User: The target is the ribosome-associated translation inhibitor RaiA from Lentisphaerota: MEMLLSAKHFEIDAELREVADAAAAKLAEKHNKLNSLRLVLSKERNWHIADAVLNGKNISLIAKARSTDMRVSVSNVAEKLDKQLMRYFQRIKSLATKPDPKTKDKIWTSAELREEADDDDLRDETGA

The starting design is a 70-residue minibinder: QPEFEDEDYSYIVEYDPPRRANGRYRVRIRVYDDDLRFIGAAAFRVRSKSEAYRRAQRVARRLIARARRQ

A model of the two together, with the target as the first chain:
């Protein structure tokens, strides 16, 4: 898994890098099909904000956490990603125990899903 | 000016690649609050993975804003 760590308008010290690297390593050890983790750190007054994008095959997990300590924010965002990964894999594993093409389509047609209008689809309605 | 900086969130984006060369990605998004409680879900279709990421961010913000009003 590739790790991309950056900070907005401040320097990342060695301790913070170690915290971020440990969090990424823990996720990668638990899941061997992850492609990358992008972690962007920022500060807004007394808030230390960690924004994360974790990419795998056909899936992305996005999480944000904030606190008064950047190390805590990094740990919290990593925990959010871990919990979301567990939920995701439990859900698809449950569906996959019925190996049926319609089972995968049920993920797309769940009653909890709401269809959103696609802005780009509006350009498809016009005839030439 | 007012922003959504005082609330944390997370969301999962799942992609189903197009089955035909000129088809679109089917994208599903599930959004959770800072307690990892389910806020909402949506689905849409886009022509590329980069559009999927951009659209997913806008949809997530819309779902979060909608949940705050309820």
């Amino acid at each position: 898994m590739e790790m991309l760590l950056s900070a907005k308008h401040f320097e990342i010290d060695a301790e913070l890098r170690e915290v971020a690297d440990a969090a990424a390593a823990k996720l990668a050890e638990k899941h061997n099909k992850l492609n990358s983790l992008r972690l962007v750190l920022s500060k807004e007054r007394n808030w230390h904000i960690a924004d994360a994008v974790l990419n795998g095959k056909n899936i992305s997990l996005i999480a944000k956490a904030r606190s008064t300590d950047m190390r805590v924010s990094v740990s919290n965002v990593a925990e959010k990603l871990d919990k979301q990964l567990m939920r995701y894999f439990q859900r698809i594993k449950s569906l996959a125990t019925k190996p049926d093409p319609k089972t995968k389509d049920k993920i797309w047609t769940s009653a909890e899903l709401r269809e959103e209008a696609d802005d780009d689809d509006l350009r498809d309605e016009t005839g030439a | 000016q007012p922003e959504f900086e005082d609330e944390d969130y997370s969301y999962i984006v799942e992609y189903d690649p197009p089955r035909r060369a000129n088809g679109r990605y089917r994208v599903r998004i599930r959004v959770y609050d800072d307690d990892l409680r389910f806020i909402g879900a949506a689905a849409f279709r886009v022509r590329s993975k980069s559009e999927a990421y951009r659209r997913a961010q806008r949809v997530a913000r819309r779902l979060i804003a909608r949940a705050r009003r309820q």

Where does it sit?

Advisor: The binder's first strand pairs with the target's strand around Ser60 to Lys64. Neighboring side chains meet a basic target helix, running through Lys80 to Arg91, and an acidic tail that includes Trp108. All structures and binding effects here are computed predictions, not measurements.

User: What does E7P do as a first step?

Advisor: Predicted binding is unchanged. In the binder's opening loop, glutamate only grazes the target's Arg66, and proline only grazes Lys64. A few polar contacts disappear elsewhere, including binder Glu14's salt bridge to target Arg91, without evident cost. The start remains the working design.

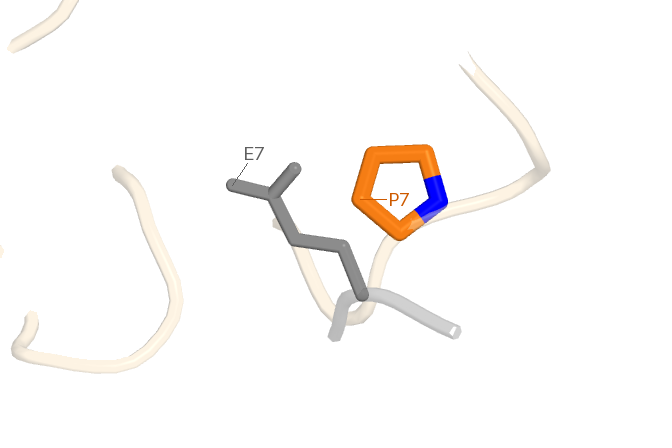
E7P, with no target residue close enough to draw; close-ups show old side chains gray, new ones orange and target residues blue. Dashes in these pictures mark polar contacts in a single prediction; a bond that most other predictions lack is treated as absent in the text.

User: What about E14Q?

Advisor: The swap is predicted to be deleterious. Glu14, on the binder's first strand, lies against the target's Tyr88 and pairs with Arg91. Glutamine, similar in size but uncharged, loses both and meets Trp108 as the binder shifts. The missing charge may be responsible, and Glu14 stays.

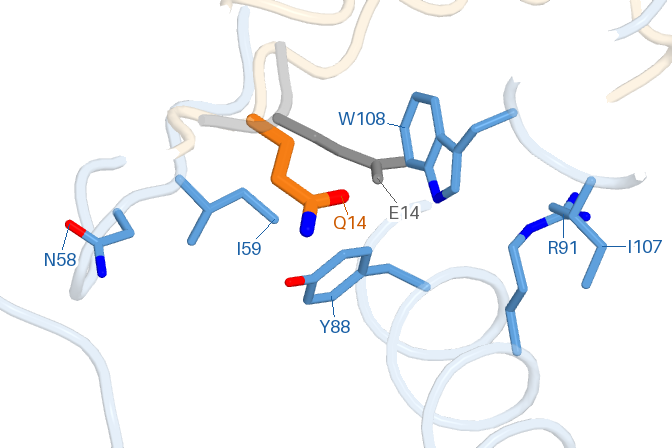
E14Q with target Tyr88, Arg91 and Trp108.

User: And E7P, L36M, I39V and A43R together?

Advisor: Predicted binding is improved, and this becomes the working design. At binder loop position 36, methionine keeps leucine's contacts with the target helix and adds packing against Gln84 and Arg87. On the third strand, Arg43 gives up alanine's backbone pairing with target Arg114 and only brushes the tail. Pro7 remains peripheral, and position 39 has no lasting contact. Met36 is a plausible contributor, but the pose moves and no swap can take sole credit.

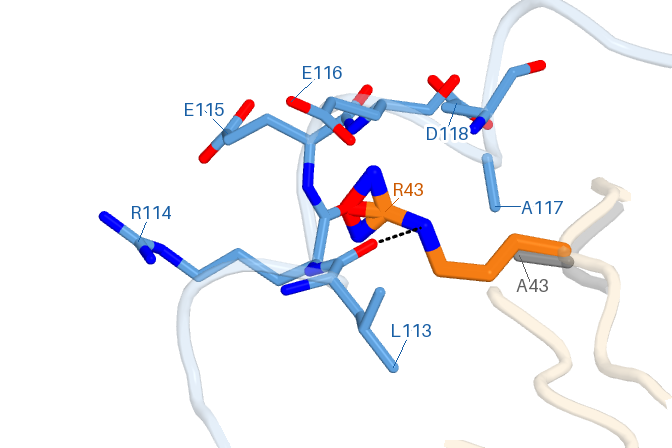
A43R with target Leu113, Arg114 and Glu116, the old binder overlaid on the new pose.

User: What happens with E5V?

Advisor: It reduces predicted binding and is dropped. Glu5, in the binder's opening loop, has no stable contact, and valine hardly reaches the target's Lys64. The harm may be indirect: the pose changes, and binder Asp6 and Asp8 lose contacts along target Lys64 to Arg66.

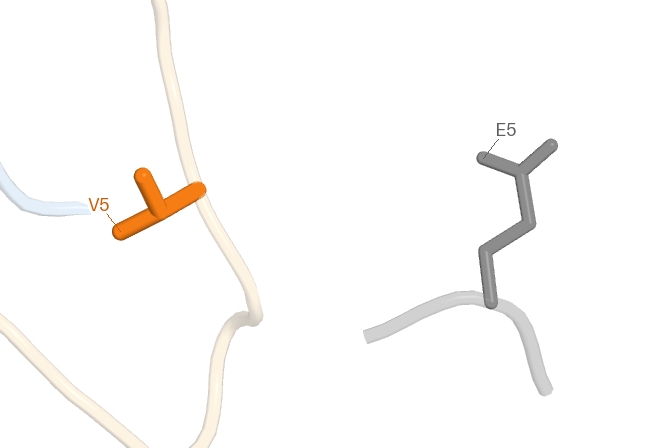
E5V, the old binder overlaid on the new pose, with no target residue near enough to draw.

User: How about V13T, E14Y, R55H and R58W?

Advisor: This set is predicted to be strongly deleterious. The binder's Thr13 preserves backbone pairing with target Ser60, while Tyr14 keeps its packing but loses the Arg91 salt bridge. On the binder helix, His55 trades a salt bridge with target Asp121 for contact with Glu125, and position 58 stays clear. The lost charge pairs are suspects, though neither is isolated.

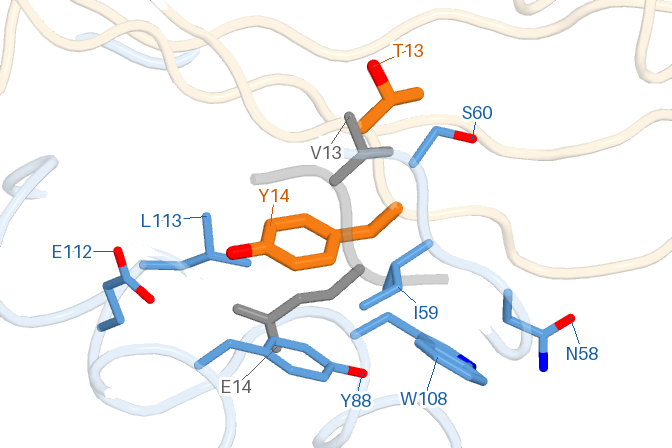
E14Y and V13T with target Ile59, Ser60 and Tyr88.

User: Next, E3D, S10T, Y15V and V59E?

Advisor: Predicted binding falls sharply. On the binder's first strand, Thr10 loses serine's hydrogen bond to target Gln84. Val15 keeps backbone pairing but lacks tyrosine's packing on target Asn58 and Ile59 and its hydrogen bond to Ser60. Binder helix position 59 lets go of target Leu122, and position 3 remains out of contact. Several losses could share the blame.

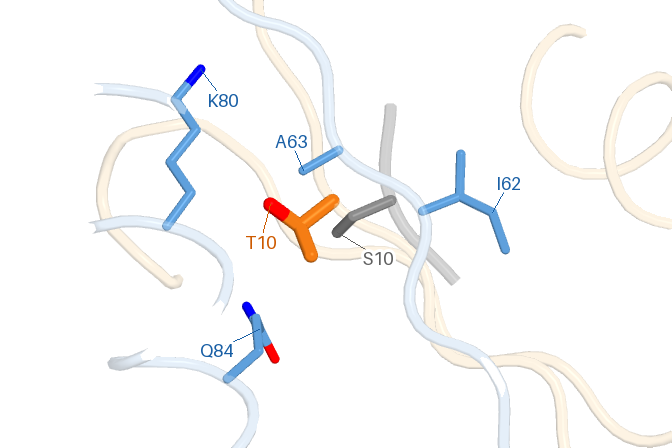
S10T with target Ala63, Lys80 and Gln84.

User: What do Y9E, Y15L, D34E and F44N do?

Advisor: They greatly reduce predicted binding. The binder's Glu9 gains a salt bridge to target Lys64 but loses backbone pairing there, and Leu15 cannot make tyrosine's hydrogen bond to Ser60. Binder loop residue Glu34 exchanges a salt bridge with target Lys80 for a backbone hydrogen bond to Arg87, while position 44 loses only a faint touch. Weakened strand pairing may outweigh the new charge pair.

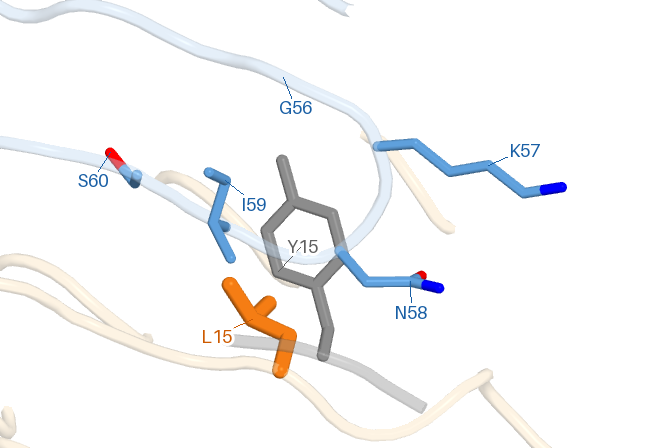
Y15L with target Asn58, Ile59 and Ser60.

User: And R30F alone?

Advisor: The prediction is strongly deleterious, so Arg30 stays. From the binder's second strand, it lies against the target's Trp108 and hydrogen-bonds to that residue's backbone. Phenylalanine has no side-chain donor and merely skims Arg91, which suggests that a long, polar side chain helps hold the tail.

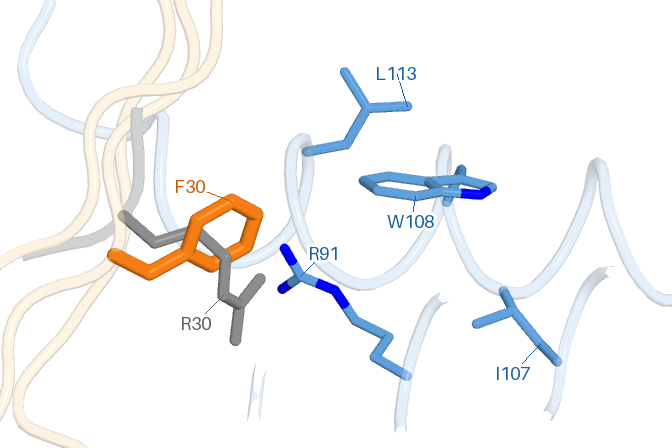
R30F with target Arg91 and Trp108.

User: What about S10P?

Advisor: Predicted binding is reduced. Proline still contacts the target's Ala63 and Gln84 and adds Lys80, but the binder shifts and its opening loop loses hydrogen bonds to target Arg66. Proline's ring constrains the backbone, which probably fits this strand poorly. Ser10 is retained.

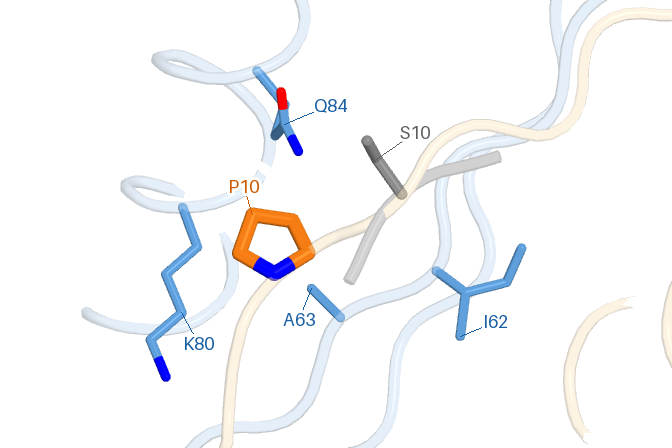
S10P with target Ala63, Lys80 and Gln84, the old binder overlaid on the new pose.

User: And S10D?

Advisor: That is predicted to be neutral, and the working design stays as it is. Aspartate loses the hydrogen bond to the target's Gln84 but gains one to the Lys64 backbone, plus a salt bridge with Lys80. These gains seem to offset the losses.

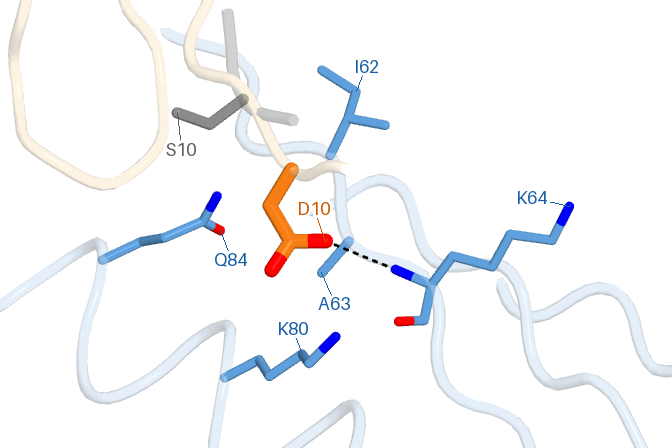
S10D with target Lys64, Lys80 and Gln84, the old binder overlaid on the new pose.

User: What does M36D do?

Advisor: It is predicted to be beneficial, and Asp36 joins the working design. Methionine spreads across the target's Lys80, Lys83, Gln84 and Arg87, whereas aspartate forms salt bridges with Lys83 and Arg87. Complementary charge appears to suit this basic helix better than hydrophobic coverage, even though binder Asp34 loses its bridge to target Lys80.

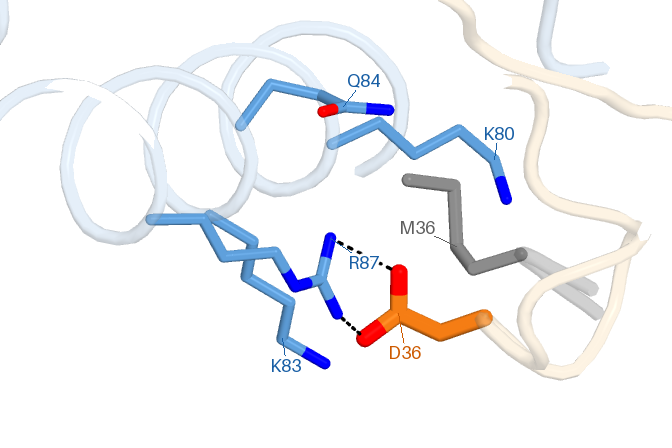
M36D with target Lys80, Lys83, Gln84 and Arg87.

User: How does S10P fare in this background?

Advisor: Predicted binding is greatly reduced. The binder's Ser10 here nestles against target Ala63, Lys80 and Gln84, hydrogen-bonding to the last. With proline, no reliable binding arrangement emerges, so its contacts cannot be interpreted. Strand disruption is again a reasonable guess.

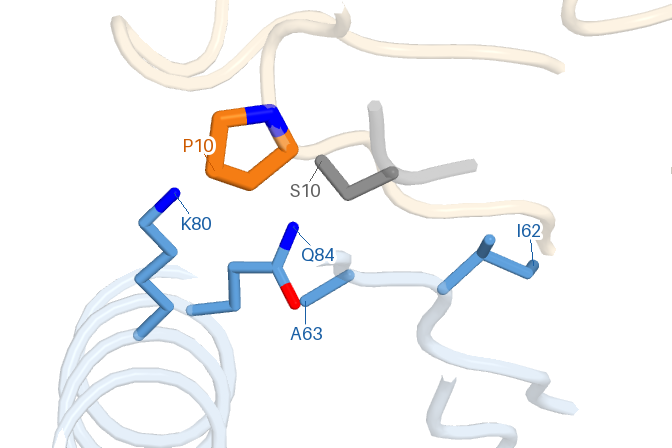
S10P with target Ala63, Lys80 and Gln84.

User: What about D6K, E14Y, V46T and R55Q?

Advisor: Together they are predicted to be highly deleterious. Reversing the charge at binder loop position 6 removes a salt bridge and a backbone hydrogen bond to target Lys64. The binder's Tyr14 loses target Tyr88 and Arg91 and meets Trp108. Positions 46 and 55 have little or no contact either way, so removing two acids from beside basic partners is the likelier cause.

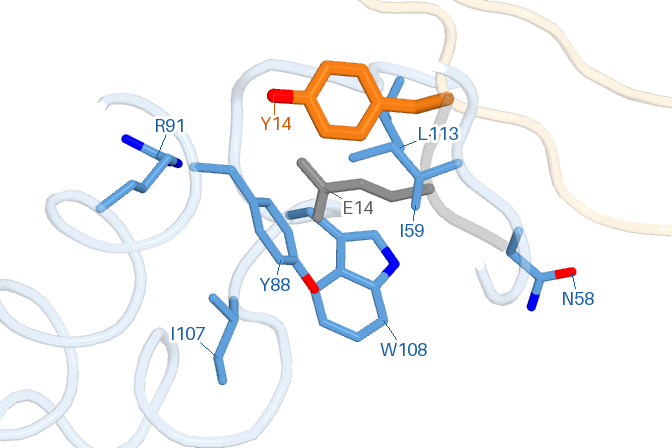
E14Y with target Tyr88, Arg91 and Trp108.

User: And Y32M?

Advisor: Predicted binding is reduced, so the tyrosine stays. On the binder's second strand, its ring covers the target's Gln84 and Arg87, while methionine retains only Arg87. The pose shifts, breaking the binder's Glu14 and Asp36 salt bridges to target Arg91 and Lys83. The ring may help position the binder on the helix.

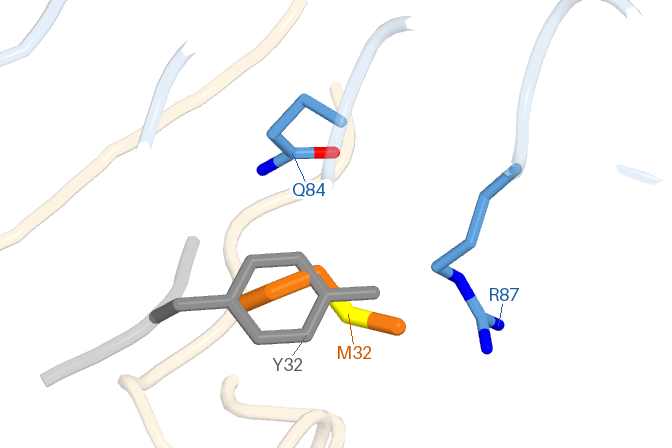
Y32M with target Gln84 and Arg87.

User: What happens with S10D, Y15F, D36L and E51A?

Advisor: Predicted binding drops steeply. The binder's Leu36 forfeits both salt bridges, and Ala51 on its helix scarcely meets the target. The first strand also slips: Asp10 moves to target Ala65 and Arg66, and Phe15 pairs with target Ser60 instead of Asn58. That slip of about two residues may be costly, but its cause is not isolated.

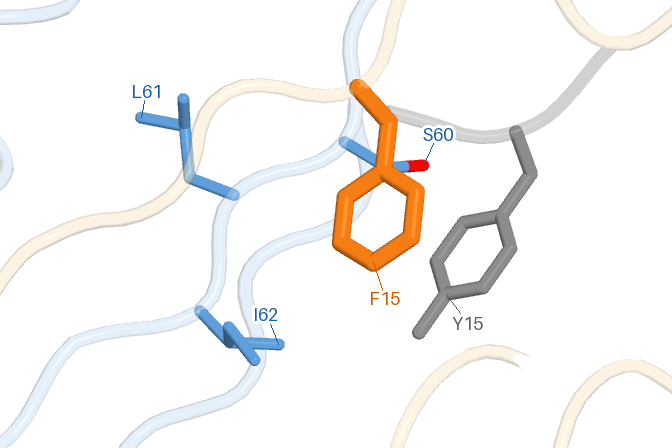
Y15F with target Ser60, Leu61 and Ile62, the old binder overlaid on the new pose.

User: How about S10M, Y15P, R45Q and R55K?

Advisor: This combination is predicted to be very deleterious. The binder's Met10 loses the hydrogen bond to target Gln84, and Pro15, lacking a backbone NH, no longer pairs with Asn58. Binder Tyr9 also comes away from target Lys64. Gln45 and Lys55 on the binder only skirt the acidic tail, so fraying at both ends of the paired strand is the likely problem.

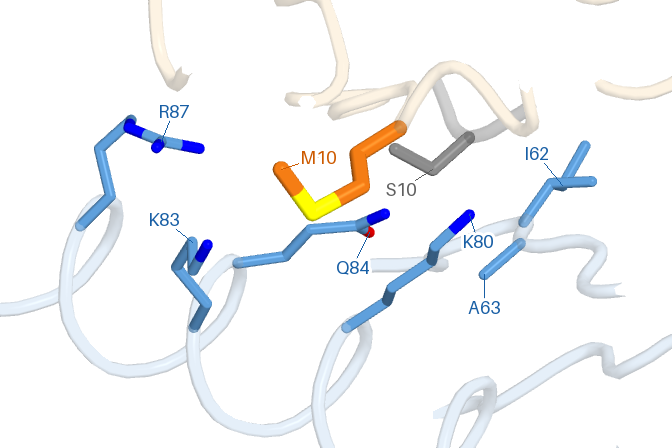
S10M with target Ile62, Lys80, Gln84 and Arg87.

User: And Y9Q, F38K, R55K and R62H?

Advisor: Predicted binding is much reduced. The binder's Gln9 loses backbone pairing and packing with target Lys64, and His62 on its helix gives up the salt bridge to Glu116. Binder loop residue Lys38 gains contact with target Glu112, while position 55 stays marginal. The new contact apparently cannot make up for the losses.

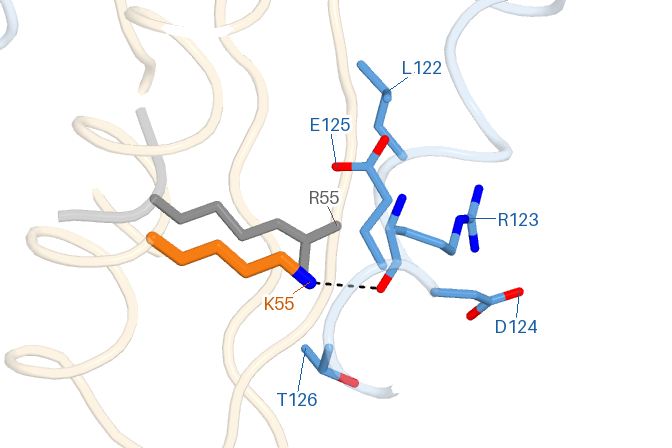
R55K with target residues Leu122 to Thr126, the old binder overlaid on the new pose.

User: What does E14Y do by itself?

Advisor: It is predicted to be strongly deleterious. Tyrosine keeps the packing on target Ile59 and Tyr88 and adds Trp108, but cannot form the salt bridge to Arg91. Alongside E14Q, this suggests that the position favors an acid over extra bulk, although the bridge's disappearance with E7P carries no evident penalty.

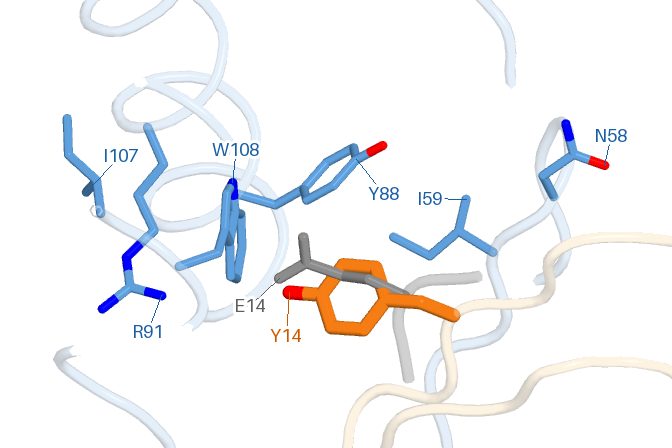
E14Y with target Ile59, Tyr88, Arg91 and Trp108.

User: What about Y15F, D36L, R43T and Y53K?

Advisor: They reduce predicted binding and are not kept. The binder's Phe15 retains its packing but loses the hydrogen bond to target Ser60, and Leu36 loses both salt bridges. Arg43, which in the working design holds target Trp108 and Thr109, becomes a threonine that hardly touches the tail. On the binder helix, Lys53 loses tyrosine's packing against target Ile62. Any of these could contribute.

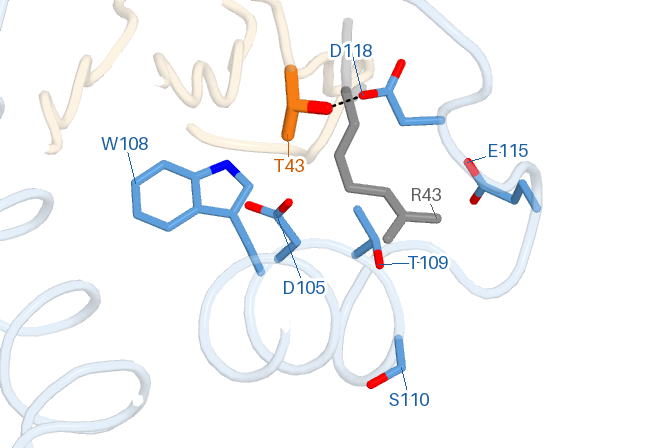
R43T with target Asp105, Trp108, Thr109 and Asp118.

User: Which design comes out best overall?

Advisor: The working design carrying E7P, L36D, I39V and A43R has far better predicted binding than the start, with a confidently modelled interface: QPEFEDPDYSYIVEYDPPRRANGRYRVRIRVYDDDDRFVGAARFRVRSKSEAYRRAQRVARRLIARARRQ

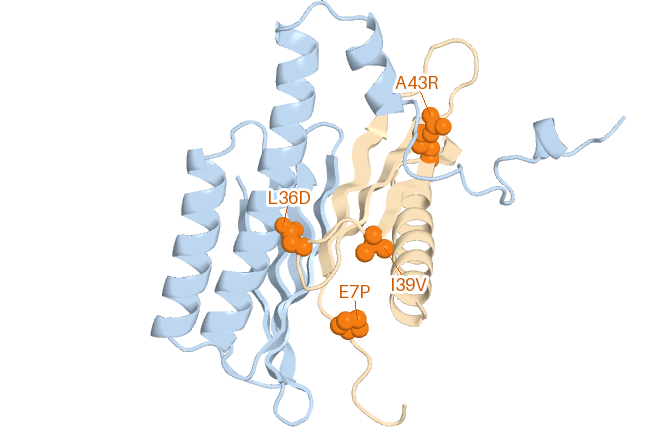
The final complex, with the target pale blue, the binder pale orange and side chains that differ from the start as orange spheres.

User: So what does this target want from a binder?

Advisor: The predictions favor an unbroken strand, binder residues 9 to 15, paired with the target from Asn58 to Lys64. Binder position 10 suits a small polar residue such as serine. Tyrosines at 9 and 15 look useful, though they are only replaced in combinations.

Against the target's basic helix, the predictions favor the binder's Asp36 facing Lys83 and Arg87, Glu14 facing Arg91, and the ring of Tyr32 over Gln84 and Arg87. Toward the tail, they favor arginine over phenylalanine at binder position 30, although its Trp108 contact does not persist in the final model. There, with less direct evidence of benefit, the binder's Arg43 holds target Trp108 and Arg62 pairs with Glu116.

They disfavor proline within the paired strand, uncharged replacements for the acids at 14 and 36, and changes such as E5V that unsettle the opening loop's contacts.